# Antibody variants against a Nocardia anti-sigma factor

The target, an anti-sigma factor from Nocardia (residues unprefixed): MSERVSESVTETTTVAVTVPATPEQLTMLRALAETVLLIADFGLDEVTDIRLALDEIATVLLQDAVPESTISCAFTYREGVLKAVIQAVGRSETEVGAGSFGWHIVQTLTDSVTATRAPFDAAVDGYPTVVEFVWARGELDEQ

The starting antibody Fv (heavy chain H: and light chain L:, each numbered sequentially): VH: QITLKESGPTLVKPTQTLTLTCTFSGFSLDTIGMRLSWIRQPPGKALEWLASILYNDIKAYNPSLKSRLTVTKDTSKNQVVLTMTNMDPVDTATYYCARIDEYTIDYWGQGTLVTVSS VL: DIQMTQSPSSLSTSVGDRVTITCRASQDLFVFLAWYQQKPGKAPKLLIYDAKYLESGVASRFSGSGSGTDFTFTISSLQPEDVATYFCQQDLTVLLTFGQGTKLEIK

All structures and binding effects described here are predicted by computation, and none has been measured.

## Design 1: H:I32V

Problem: True or false: H:I32V strengthens predicted binding to the target.

Solution: True, predicted binding improves. In CDR-H1, H:Ile32 rests against the target's Ala16, while the shorter valine touches Thr14 as well. A compact branched side chain may fit this strand better, although H:Tyr103 loses its hydrogen bond to Thr76. This variant becomes the working design.

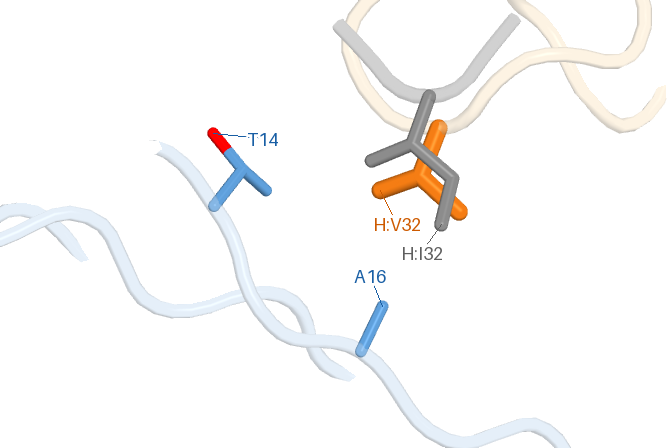
H:I32V beside Thr14 and Ala16, with the old side chain gray, the new one orange and target residues blue. Each close-up shows one of several predicted models, with close polar atoms joined by dashes; the text goes by what most predictions agree on, which may be fewer bonds.

## Design 2: L:D50S

Problem: With L:D50S, would the binder be expected to hold the target more firmly?

Solution: No, about as firmly as before in the prediction. L:Asp50 in CDR-L2 forms a salt bridge with Arg78. Serine offers a hydrogen bond instead, which may compensate for the lost charge pairing. The working design keeps aspartate.

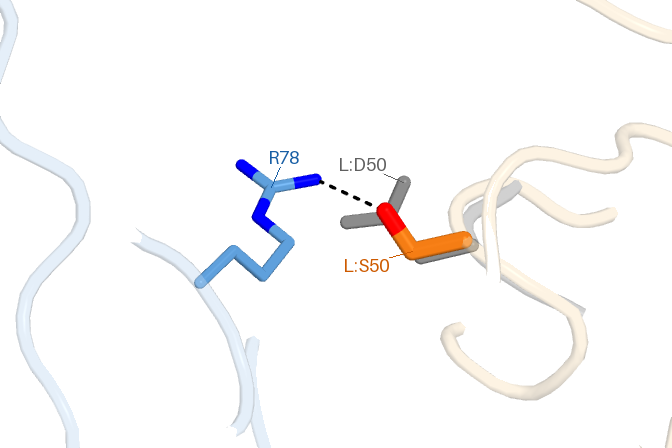
L:D50S beside the target's Arg78.

## Design 3: L:F30S

Problem: Would L:F30S make the binder better?

Solution: Probably not; it is predicted to be far worse. L:Phe30 in CDR-L1 lies against Val81, Asp111 and Val134, and with serine the antibody cannot be placed reliably on the target. A small polar side chain presumably leaves this largely hydrophobic patch uncovered. Phenylalanine stays.

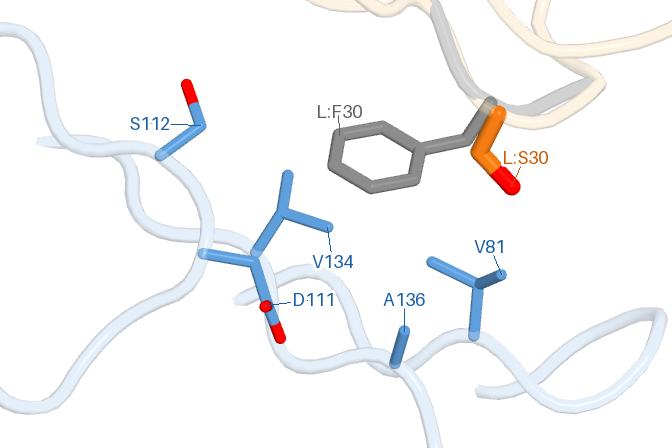
L:F30S laid onto the earlier design's pose, with the target's Val81, Asp111, Ser112, Val134 and Ala136.

## Design 4: H:Y61F

Problem: True or false: H:Y61F tightens modelled binding.

Solution: False; modelled binding gets weaker. Either ring at this CDR-H2 position meets Ala118 and Pro119 in a target loop. The missing hydroxyl seems to matter, though the contacts do not show why. Tyrosine is retained.

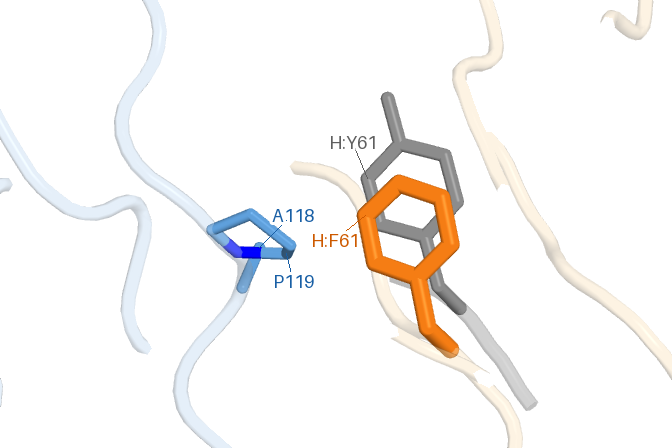
H:Y61F next to the target's Ala118 and Pro119.

## Design 5: H:I58L

Problem: If it carried H:I58L, would the binder have a firmer predicted grip?

Solution: No, the predicted grip is about the same. H:Ile58 in CDR-H2 touches Gln87 and Pro128, whereas its isomer leucine keeps only Gln87. The salt bridge from L:Lys52 to Glu79 also disappears, at no evident overall cost. The change is not carried forward.

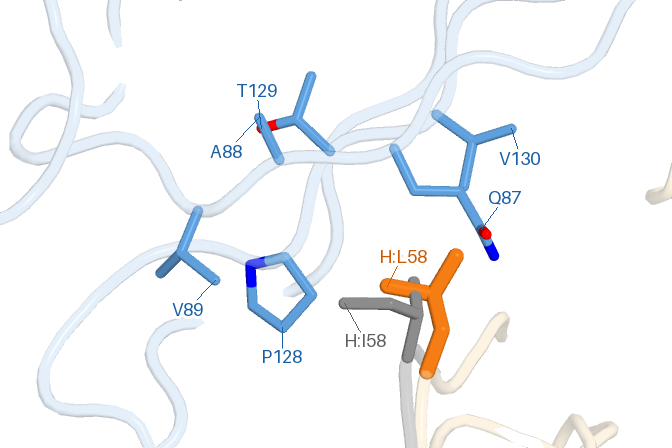
H:I58L with the target's Gln87, Pro128 and their neighbours.

## Design 6: H:G33L

Problem: Would H:G33L improve the binder?

Solution: Probably, yes; it is predicted to be far better. H:Gly33 in CDR-H1 has no lasting contact with the target, but leucine reaches Ala74 and Val85 on its strands. Burying these nonpolar side chains likely explains the gain.

Elsewhere, H:Tyr55 settles against Gln87 and H:Tyr103 regains its hydrogen bond to Thr76, while H:Asn56 loses its bond to Gln87. H:G33L joins H:I32V in the working design.

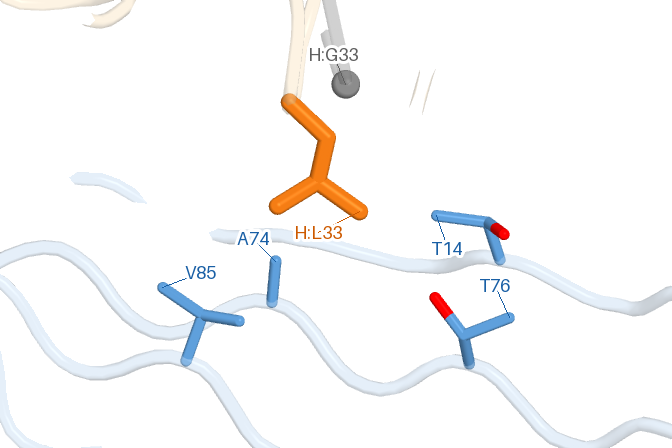
H:G33L among the target's Thr14, Ala74, Thr76 and Val85.

## Design 7: H:Y107G

Problem: True or false: H:Y107G strengthens computed binding.

Solution: False; computed binding is essentially unchanged. Neither tyrosine nor glycine at this CDR-H3 position engages the target consistently, which probably explains why removing a whole ring matters so little. The working design keeps tyrosine.

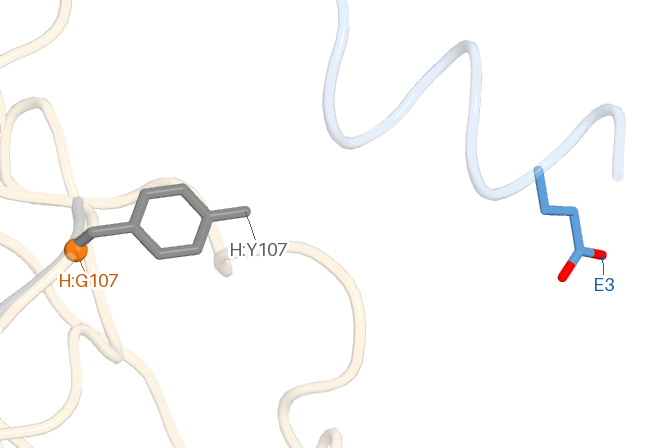
H:Y107G with the target's Glu3.

## Design 8: L:F30Y

Problem: Given L:F30Y, would the binder be expected to hold on more firmly?

Solution: No, it is expected to hold less firmly. Tyrosine keeps phenylalanine's contacts with Val81, Val134 and Ala136 but loses Asp111 and Ser112, and nearby L:Phe32 comes away from Val81. The added hydroxyl may be hard to accommodate on this mostly nonpolar surface. L:Phe30 remains.

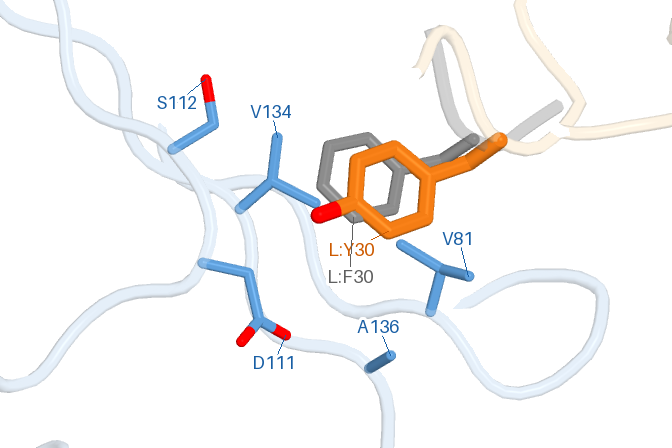
L:F30Y against the target's Val81, Asp111, Ser112, Val134 and Ala136.

## Design 9: L:D91E

Problem: Would L:D91E make a better binder?

Solution: Probably not; predicted binding looks unchanged. Both acids at this CDR-L3 position hydrogen-bond to Lys83 through the backbone, so side-chain length may matter little. Contacts shift in CDR-H2, where H:Asn56 trades Ser72 for Thr70, without net benefit. The change is set aside.

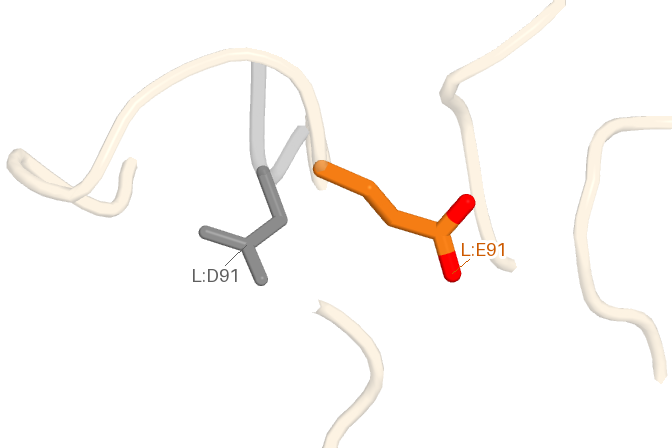
L:D91E, with no target residue near enough to be drawn.

## Design 10: L:Y53L

Problem: True or false: L:Y53L raises predicted affinity.

Solution: False; predicted affinity stays about level. L:Tyr53 in CDR-L2 touches Val9, Thr10 and Glu79, and hydrogen-bonds to the last. Leucine only leans against Glu79, suggesting that the ring's extra reach and its hydrogen bond add little. Tyrosine stays in the working design.

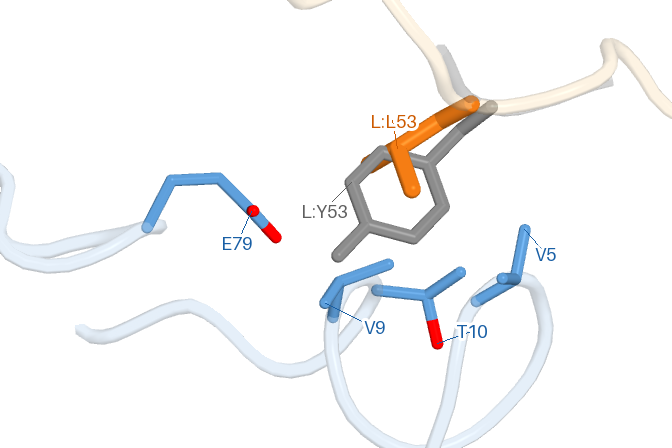
L:Y53L near the target's Val5, Val9, Thr10 and Glu79.

## Design 11: H:I58L

Problem: With H:Leu33 now present, would H:I58L give a firmer modelled hold?

Solution: No, the modelled hold is about as firm as before. This time leucine preserves isoleucine's contacts with Gln87 and Pro128 and adds Ala88. The similarly sized hydrophobic residues appear interchangeable in both backgrounds, and isoleucine is kept.

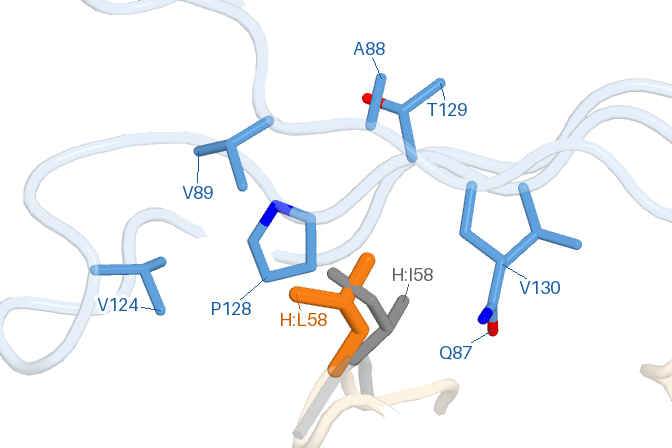
H:I58L with the target's Gln87, Ala88, Pro128 and surrounding residues.

## Design 12: H:N56E, H:D106I and L:D50S

Problem: Would H:N56E, H:D106I and L:D50S together make the binder better?

Solution: Probably not; it looks unchanged in the prediction. In CDR-H2, H:Asn56 hydrogen-bonds to Ser72, while the longer glutamate bonds to Thr70. Neither H:Asp106 nor H:Ile106 in CDR-H3 stays in contact with the target. L:Ser50 again replaces the salt bridge to Arg78 with a hydrogen bond.

These polar exchanges may be roughly even, though opposing effects could also cancel. None of the changes is carried forward.

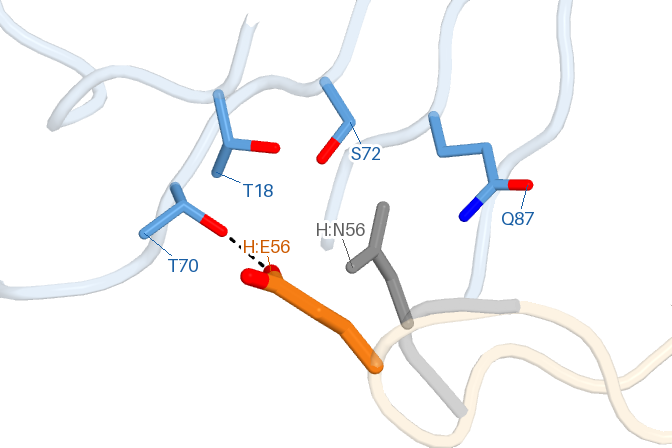
H:N56E beside the target's Thr18, Thr70, Ser72 and Gln87.

## Design 13: H:N56L, H:D101E and L:V31Y

Problem: True or false: combining H:N56L, H:D101E and L:V31Y strengthens predicted binding.

Solution: True, predicted binding improves. H:Leu56 gives up asparagine's hydrogen bond to Ser72 and only grazes Thr18, Thr70, Ser72, Gln87 and Val124. In CDR-H3, neither H:Asp101 nor H:Glu101 makes a persistent target contact. In CDR-L1, L:Val31 touches Glu79, whereas tyrosine lies against Arg78 and Val81.

Arg78 also gains contact with L:Tyr53, while losing H:Tyr103 and its salt bridge with H:Glu102. Aromatic rings suit arginine's flat, charged end, which could explain the improvement, but no change is tested alone and none can take the credit. All three enter the working design.

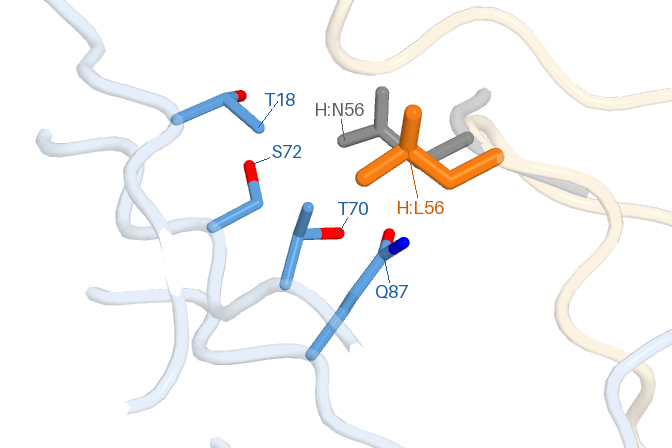
H:N56L beside the target's Thr18, Thr70, Ser72 and Gln87.

## Design 14: H:I58M

Problem: With H:I58M, would the binder be predicted to grip more firmly?

Solution: No, it is predicted to grip about as firmly. Flexible methionine keeps Gln87 and Pro128 and extends to Val89 and Val124, while H:Leu54 loses touch with Gln87. The wider reach may be offset by that loss or by the cost of ordering a mobile side chain. Isoleucine stays.

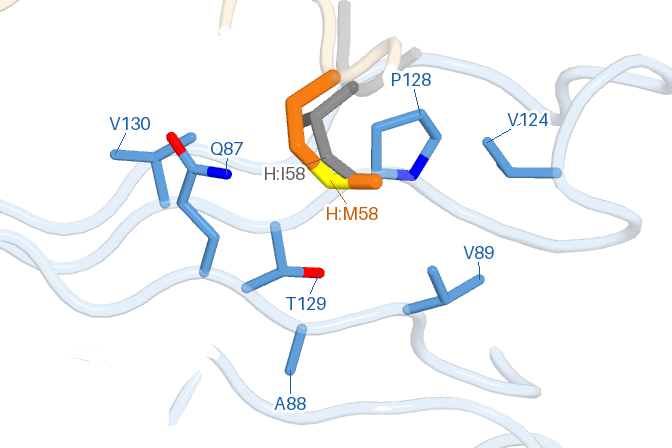
H:I58M with the target's Gln87, Val89, Val124, Pro128 and their neighbours.

## Design 15: L:Y31W

Problem: Would L:Y31W improve the binder?

Solution: Probably not; computed binding looks much the same. Tryptophan covers Arg78 and Val81 as tyrosine does and adds a hydrogen bond to the backbone of Arg78, but L:Tyr53 loses contact with that arginine. Either aromatic residue seems to serve, and the working design keeps tyrosine.

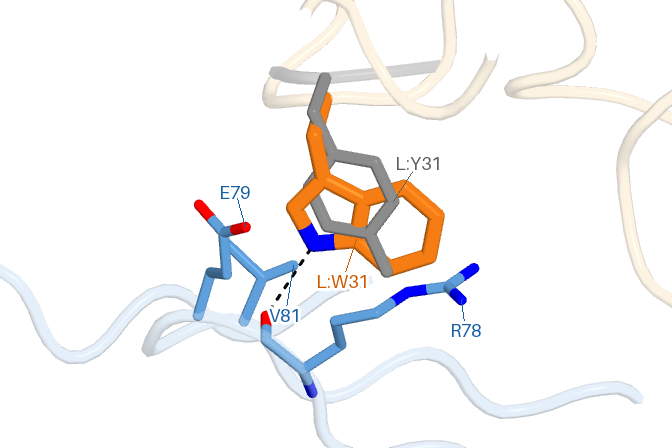
L:Y31W next to the target's Arg78, Glu79 and Val81.

## The resulting antibody

The best overall is Design 13, which carries H:I32V, H:G33L, H:N56L, H:D101E and L:V31Y. It is predicted to bind far better than the starting antibody, and its interface is modelled with confidence.

Its sequence: VH: QITLKESGPTLVKPTQTLTLTCTFSGFSLDTVLMRLSWIRQPPGKALEWLASILYLDIKAYNPSLKSRLTVTKDTSKNQVVLTMTNMDPVDTATYYCARIEEYTIDYWGQGTLVTVSS VL: DIQMTQSPSSLSTSVGDRVTITCRASQDLFYFLAWYQQKPGKAPKLLIYDAKYLESGVASRFSGSGSGTDFTFTISSLQPEDVATYFCQQDLTVLLTFGQGTKLEIK

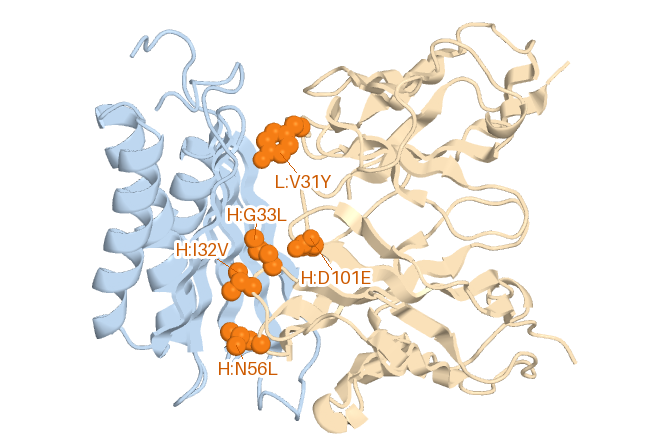
The whole complex, with the target pale blue, the binder pale orange and side chains that differ from the start as orange spheres.

## What this target wants from a binder

The predictions favor hydrophobic cover for the nonpolar patches on the target's strands. The clearest cases are H:Leu33 against Ala74 and Val85, and L:Phe30 against Val81, Val134 and Ala136. They also favor compact H:Val32 by Ala16 and H:Tyr61 by Ala118 and Pro119. H:Leu56, H:Glu101 and L:Tyr31 are supported only as a set, within which L:Trp31 does about as well beside Arg78.

Polar contacts complete the modelled interface. Salt bridges join H:Lys59 to Asp121, L:Asp50 to Arg78 and L:Lys52 to Glu79. CDR-H3 hydrogen-bonds to Thr14 and Thr76, and CDR-L3 forms backbone hydrogen bonds with Lys83 and Glu132.

Some positions appear tolerant: L:Asp50 accepts serine, L:Tyr53 accepts leucine, and H:Ile58 accepts leucine or methionine, with extra contacts there bringing no predicted gain. The predictions argue against leaving glycine in place of H:Leu33, removing the hydroxyl of H:Tyr61, adding one to L:Phe30 and, especially, replacing that phenylalanine with a small polar residue such as serine.